Substitutions in a minibinder modelled against a Cupriavidus HEAT repeat protein

The target is a HEAT repeat domain-containing protein from Cupriavidus, possibly a single domain of it, with the sequence: MTMKYQDIMEIPKSQVDLALGSNLPETVANACLSIAHFEKDWKWVLERLCGVANDVSQLSSLRNLAVTCIGHVVRTNPTANTDIMRHILEQFANDPKISGAASDALDDLKIFGGRIDADNG

The starting design is a minibinder of 92 residues: MSSSPEEELSELAREYADESPPSHELPRALRRLATRALLDAGAGGGDEDFDLEALIRIAREAVPGDPAAREEVERAAEEVRLMRRVLWKPEN

Computed backbone of the complex, before any changes:
Amino acid sequence: MTMKYQDIMEIPKSQVDLALGSNLPETVANACLSIAHFEKDWKWVLERLCGVANDVSQLSSLRNLAVTCIGHVVRTNPTANTDIMRHILEQFANDPKISGAASDALDDLKIFGGRIDADNG
Amino acid sequence: MSSSPEEELSELAREYADESPPSHELPRALRRLATRALLDAGAGGGDEDFDLEALIRIAREAVPGDPAAREEVERAAEEVRLMRRVLWKPEN
């Protein structure tokens, strides 16, 4: 069977919270990707991605994807407050199930967030 | 934007092995390169096959047998496989 790129299906903003509450992992994952890539209100997006990342009852793969999507927000929303995002991601770095994604998102923050510190690496 | 994701990861794995980097650097590279390739190939390439399993294999083989590093690679692999399932589906 041939795989075909389907593109991120944009979820209308009014339907996002229903999608994030779905029992279907692919529906939740699509919602995370949709809001990280299409929504411009970074605070609203961050609240929802953090909701998924903090949900210890959620699949580890979805929690990790949500954290990866937080890193995408800094790329798509250069005006996002990087100090707030850094504090949140540092907390996620304390959870070994999502710490790899959190560290990766922290690197995105340094690259795209205007270099808060002079750390390389 | 220059070489394939597999070539980039292989070069990073070789560089990290030569410098003796912390074991978590390769799972992070896998996640970053796979995520970028999945999103960029769809946005710019259309129907190109992306060989995610080859990329995961490169990361797995570059880990020096540290069980913790191995688990991190597997977690990154599960995340990027979920992303592929969302972005790339069988034609029906």

The site has two parts. One is a helical face of the target, running from Glu26 and Leu33 past Leu62, Leu65 and Thr68 to an acidic patch around Asp104 and Asp107; the binder's second and fourth helices lie against it. The other is the target's N-terminal segment, Met1 to Ile8, which pairs with a short strand near the binder's C-terminus. All structures and outcomes described here are model predictions, and experiments might show different effects on binding. Each mutant is made from, and compared with, the best design so far, called the template.

1. The substitution R31F falls in the binder's second helix, where Arg31 packs against target Gly100 and Ala101 and hydrogen-bonds to the Gly100 backbone. The mutant is predicted to bind worse and is set aside. It has no reliable docked arrangement, so its contacts cannot be read. A phenyl ring cannot donate that hydrogen bond, and it probably suits the edge of an acidic patch less well than a flexible, positive side chain.

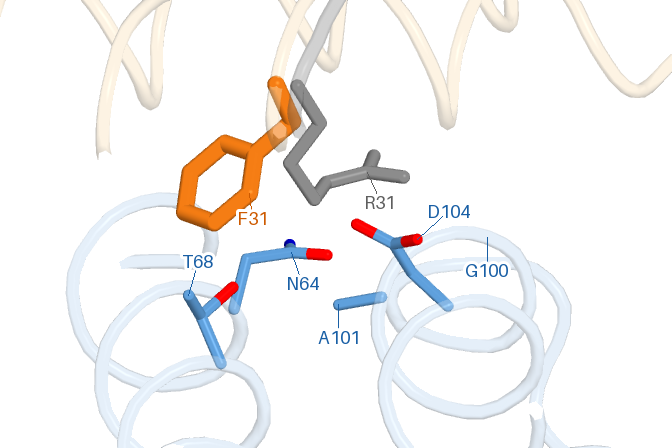
R31F superposed on the template pose near target Gly100, Ala101 and Asp104, with the old side chain gray, the new one orange and target residues blue. In every panel, a dashed line is a polar contact in that particular model; a bond that most other predictions lack is treated as absent in the text.

2. In the fourth helix, E72L replaces a binder glutamate that only grazes target Pro96, Ser99 and Gly100. The predicted effect is negative, and Glu72 stays. The model cannot place this mutant with confidence. Such light contacts do not explain the loss, although a charged residue may be preferable at a partly exposed rim.

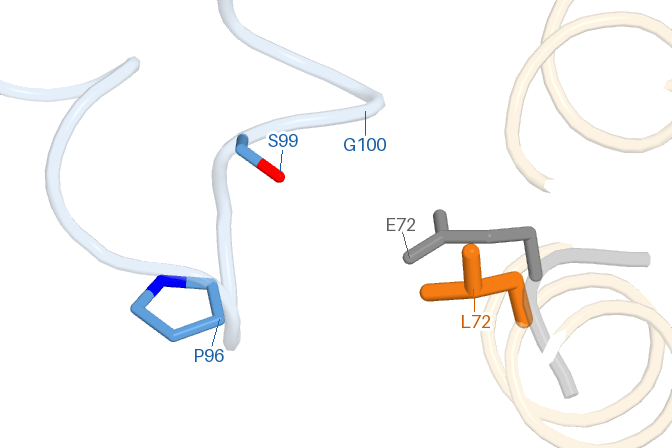
E72L beside target Pro96, Ser99 and Gly100.

3. Binder Leu87, at the end of the fourth helix, packs against target Ile8 and forms a backbone hydrogen bond with Gln6; L87I exchanges it for its isomer. Predicted binding is essentially unchanged, and the template is retained. Ile87 keeps the backbone bond and rests on Tyr5 in place of Ile8, so one hydrophobic contact appears to compensate for the other.

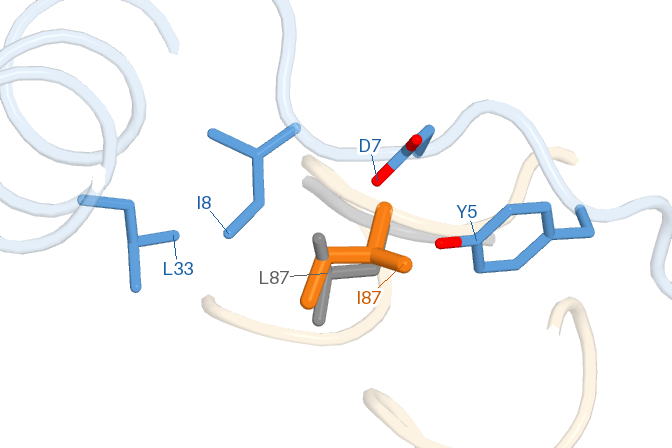
L87I among target Tyr5, Asp7, Ile8 and Leu33.

4. T35V alters a threonine in the binder's second helix that lightly touches target Thr68 and His72. This mutant outperforms the template in silico and takes its place. Val35 makes the same faint contacts, so no new interaction accounts for the gain. Valine has nearly the shape of threonine, with a methyl for the hydroxyl, and may be easier to shelter from water between the two proteins.

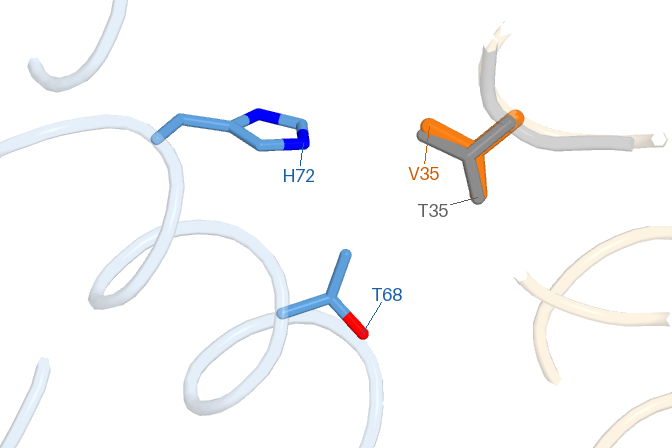
T35V opposite target Thr68 and His72.

5. E78Q removes the charge from binder Glu78, a fourth-helix residue that just reaches target Ser61. Predicted binding is weaker, and the substitution is dropped. No dependable pose emerges, and the original contact is too slight to explain why. The carboxylate may matter within the binder, where neighbouring arginines could pair with it along the helix.

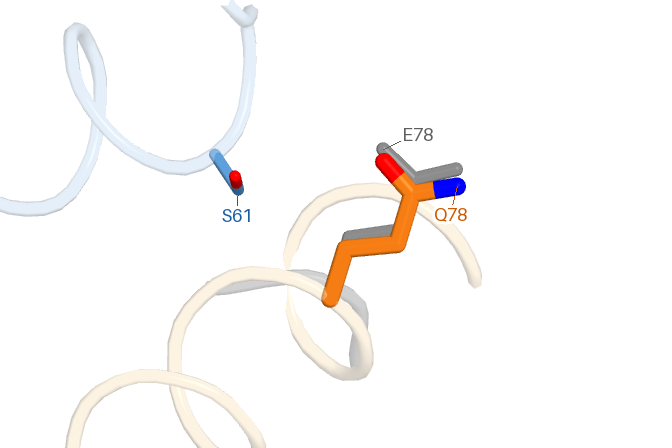
E78Q next to target Ser61.

6. This mutant combines L38M and E79N. Binder Leu38, in the second helix, brushes target Tyr5, while Glu79, in the fourth, packs against Asn64 and Leu65 and hydrogen-bonds to Thr68. The pair is predicted to destabilize the complex severely, and neither is kept. The docking becomes uncertain. Asparagine is shorter than glutamate and less favourable in a helix, so it may fail to cover Leu65, but Met38 could also contribute.

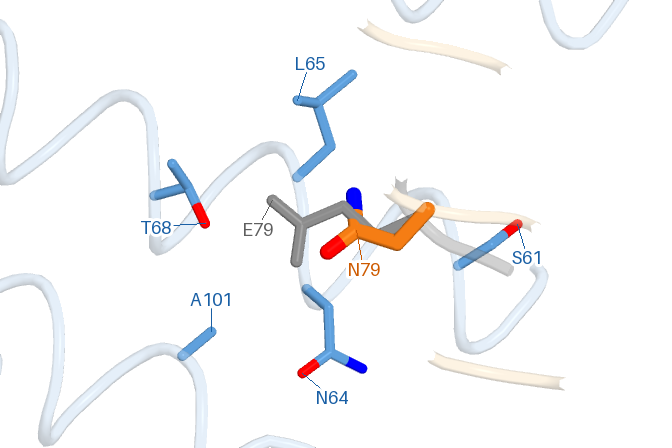
E79N facing target Ser61, Asn64, Leu65 and Thr68.

7. E11R, E79M and W88Y are introduced together. Binder Glu11, in the first helix, has no persistent target contact; Glu79 lies on target Asn64 and Leu65 and bonds to Thr68; and Trp88, in the strand, covers Met3, Lys4 and Tyr5. The mutant is predicted to bind better, and all three substitutions enter the template. Arg11 remains away from the target, Tyr88 keeps the tryptophan's partners, and Met79 keeps the packing without the hydrogen bond. A long nonpolar chain plausibly suits Leu65 better than either glutamate or asparagine, although the gain cannot be assigned to one substitution.

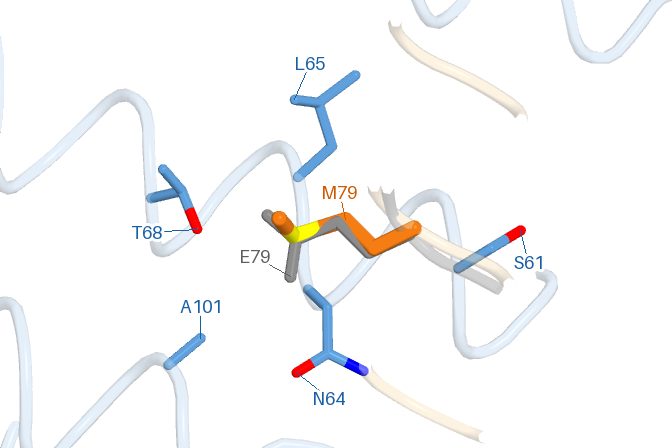
E79M facing target Ser61, Asn64, Leu65 and Thr68.

8. R28Y and M83Q affect both contacting helices. Binder Arg28 forms salt bridges with target Asp104 and Asp107, and Met83 packs against Leu33. The predicted effect is strongly negative, so the template stands. The mutant lacks a trustworthy pose. Tyrosine cannot balance the aspartates' charge, and glutamine would bring a polar amide to a hydrophobic contact; either or both may be responsible.

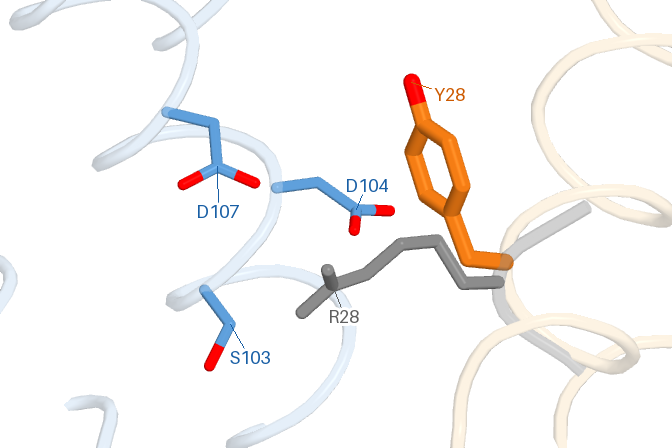
R28Y superposed on the template pose near target Ser103, Asp104 and Asp107.

9. V35A and L82Y accompany Y88W, which restores the original tryptophan. Binder Val35 grazes target Thr68 and His72, Leu82 sits among Pro25, Glu26, Ala29, Ser61 and Leu62, and Tyr88 lies over Met3, Lys4 and Tyr5. Predicted binding is much weaker, and the mutant is discarded. Its position on the target is unresolved. Since earlier templates accommodate Trp88, suspicion falls on the other two: tyrosine may overfill the recess occupied by Leu82, and alanine may leave a gap at position 35.

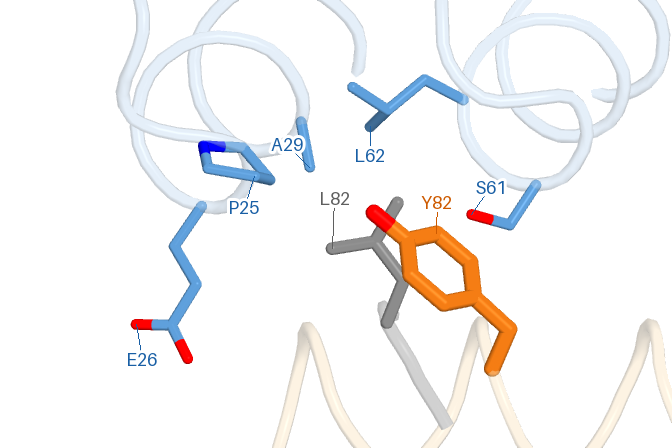
L82Y amid target Pro25, Glu26, Ala29, Ser61 and Leu62.

10. D47E and E91V both lie in binder loops. Asp47 has no lasting contact with the target, whereas Glu91, just beyond the strand, packs against target Thr2 and Lys4 and shares a backbone hydrogen bond with Thr2. Together they are predicted to stabilize the complex, and both are carried forward. Glu47 just reaches Lys4, and Val91 preserves the earlier contacts. Elsewhere, binder Arg32 comes close to target Arg75, a pairing of like charges. Valine's preference for extended backbone may steady the strand pairing, and the longer acid may be drawn to Lys4, but their effects are not separated.

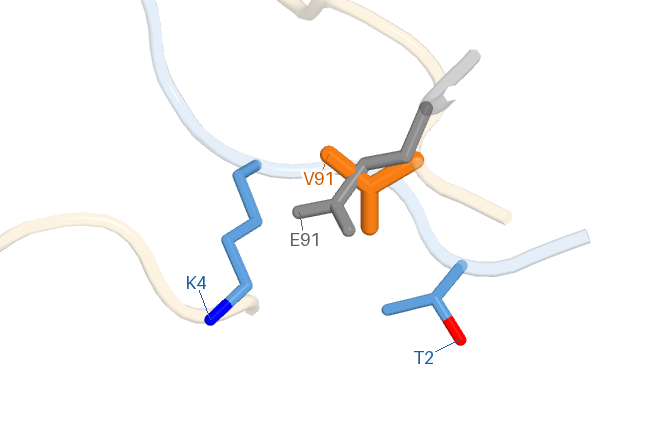
E91V alongside target Thr2 and Lys4.

11. L38I is a single substitution at the binder leucine that skims target Tyr5. The mutant underperforms in silico, leaving Leu38 in place. Ile38 touches Tyr5 just as lightly, and binder Glu48 gains packing against target Met3, so the contacts do not explain the decline. Branching close to the backbone may fit this part of the helix less well.

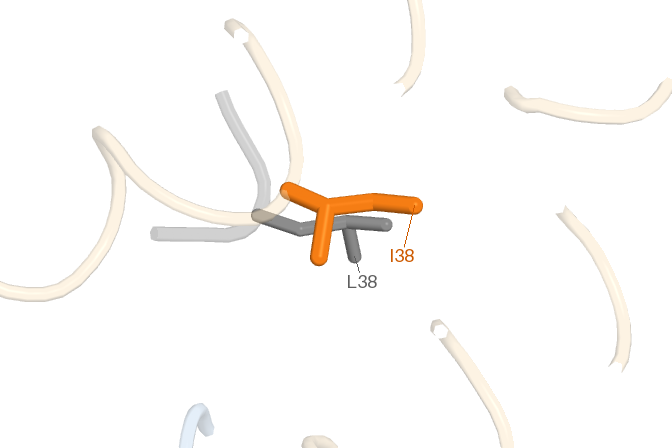
L38I in the binder, with no target residue near enough to be drawn.

12. This mutant carries G46F, M83L and L87V. Binder Gly46, in a loop, forms a backbone hydrogen bond with target Tyr5; Met83 touches Leu33; and Leu87 packs against Tyr5 and Ile8 while bonding to the Gln6 backbone. It is predicted to bind worse and is not adopted. Phe46 has no stable target contact, and Val87 loses Ile8 but keeps Tyr5 and Gln6. Leu83 still meets Leu33, and binder Leu39 now reaches Ile8. Because Ile87 also gives up Ile8 without a predicted cost, the lost bond at position 46 is the likelier cause, perhaps because the loop needs glycine's flexibility.

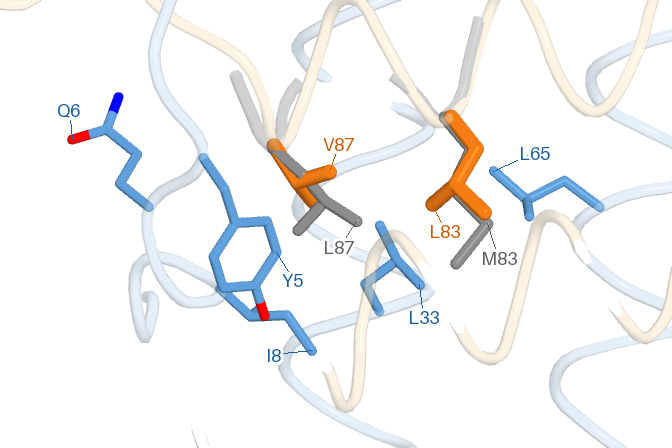
L87V and M83L near target Tyr5, Gln6, Ile8, Leu33 and Leu65.

13. G42A adds a methyl group at the end of the binder's second helix, where Gly42 makes only glancing contact with target Tyr5. Predicted binding is stronger, and this mutant becomes the template. Ala42 forms a backbone hydrogen bond with target Asp7. Further along the binder, Arg28 gains packing on Ser103 and Arg31 on Ala101, while Arg32 trades its salt bridge with Asp108 for one with Asp104 and leaves the vicinity of target Arg75. Binder Val86 loses contact with Leu33. Alanine favours helices more than glycine does, so it may firm up the helix end and help seat the whole helix.

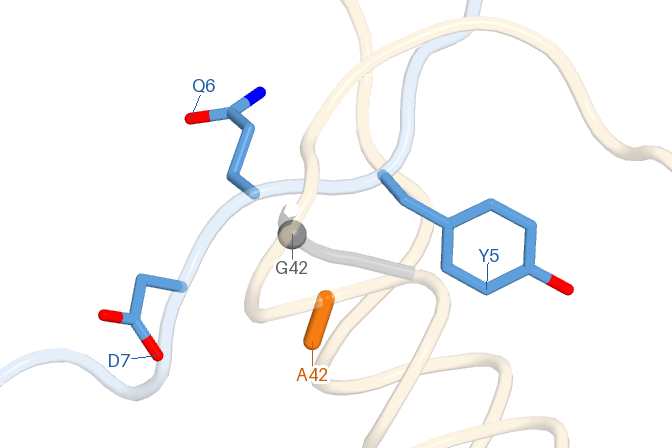
G42A beside target Tyr5, Gln6 and Asp7, with the two binders superposed.

14. L82Y recurs, now with V86L and K89I. Binder Leu82 fills the recess around target Ala29 and Leu62, Val86 rests on Glu26 and Asn30, and Lys89 packs against Gln6 and bonds through its backbone to Lys4 and Gln6. The mutant underperforms by a wide margin in silico and is abandoned. No convincing pose is obtained. Both mutants containing Tyr82 fare similarly, which is consistent with crowding, though neither isolates it; the larger Leu86 or the loss of Lys89 could add to the effect.

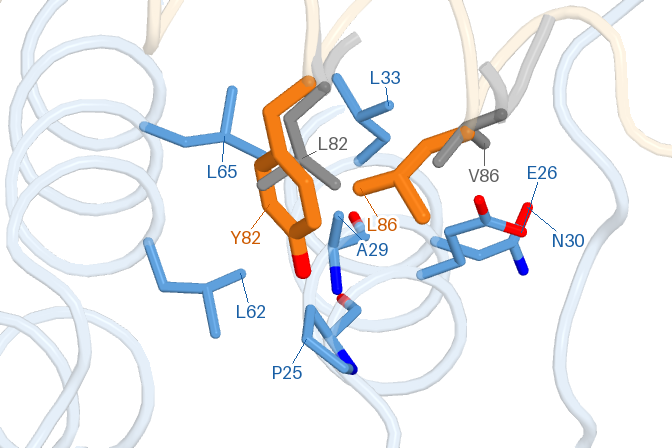
L82Y and V86L superposed on the template pose near target Glu26, Ala29, Asn30 and Leu62.

15. E72I revisits binder Glu72, which in this template lies at the margin of target Pro96 and Gly100. The substitution is predicted to destabilize the complex greatly, so the glutamate remains. Ile72 makes no consistent target contact, and the distant backbone bond from binder Lys89 to target Gln6 disappears. These changes hardly explain so large an effect. Taken with Leu72, the result suggests that an aliphatic side chain cannot replace the glutamate, possibly because its charge supports the binder's own helix.

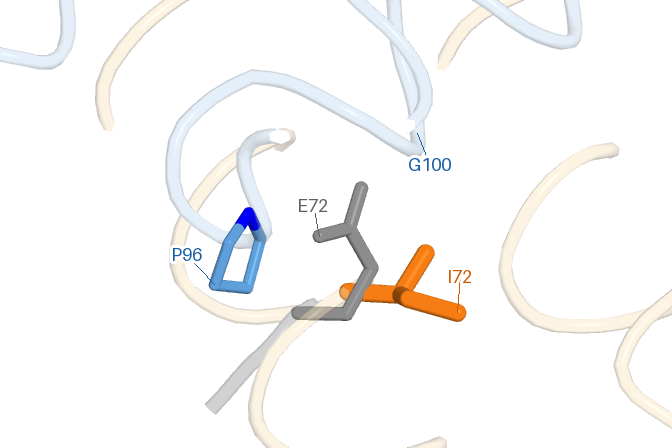
E72I beside target Pro96 and Gly100.

16. E47Q, F50L and V86H are combined. In the binder loop, Glu47 brushes target Tyr5 and Phe50 packs against it, while Val86 contacts Glu26 and Asn30. The mutant is predicted to bind far worse, and the template is unchanged. Its placement is too uncertain to show new contacts. Leucine would remove an aromatic partner of Tyr5, and histidine, like leucine before it, may be too large at position 86. The loss of charge at position 47 may also count.

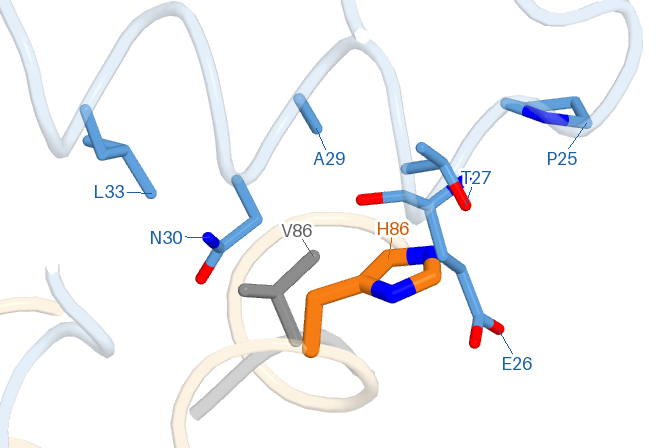
V86H superposed on the template pose near target Glu26, Ala29, Asn30 and Leu33.

The best design overall is mutant 13, which carries E11R, T35V, G42A, D47E, E79M, W88Y and E91V. It is predicted to bind far better than the starting design, and its interface is modelled with confidence. Its sequence is: MSSSPEEELSRLAREYADESPPSHELPRALRRLAVRALLDAAAGGGEEDFDLEALIRIAREAVPGDPAAREEVERAAEMVRLMRRVLYKPVN

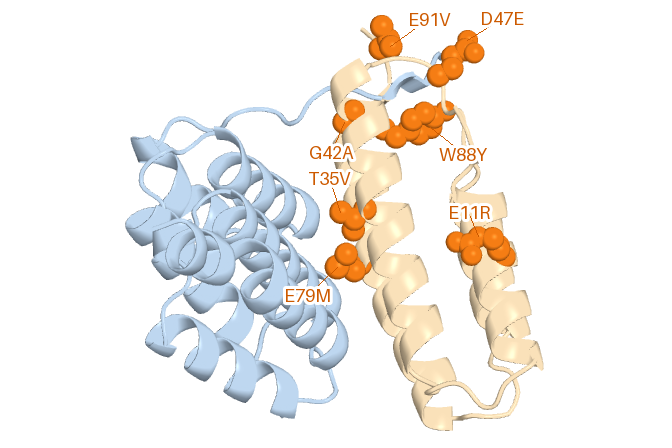
The final complex, with the target pale blue, the binder pale orange and side chains that differ from the start shown as orange spheres.

On the target's helical face, the predictions favour positive charge opposite the acidic patch and well-fitted nonpolar side chains elsewhere. Binder Arg28, Arg31 and Arg32 all pair with target Asp104, Arg28 also engages Asp107, and Arg85 meets Glu26. Binder Val35 rests on Thr68, Met79 and Met83 cover Leu65, Leu82 fills the recess by Ala29 and Leu62, and the compact Val86 lies on Glu26 and Asn30.

At the target's N-terminus, the predictions favour backbone pairing through binder Ala42, Gly46, Leu87, Lys89 and Val91. Target Tyr5 is enclosed by binder residues including Leu38, Phe50, Leu87 and an aromatic residue at position 88, and isoleucine serves about as well as leucine at position 87.

Single substitutions argue against phenylalanine at binder position 31, isoleucine at 38, aliphatic residues at 72 and glutamine at 78, even though the last three positions scarcely touch the target in the templates tested. Less certainly, because the evidence comes from combined mutants, the predictions disfavour losing the charge at 28, short or polar amides at 79 and 83, and added bulk at 46, 82 and 86.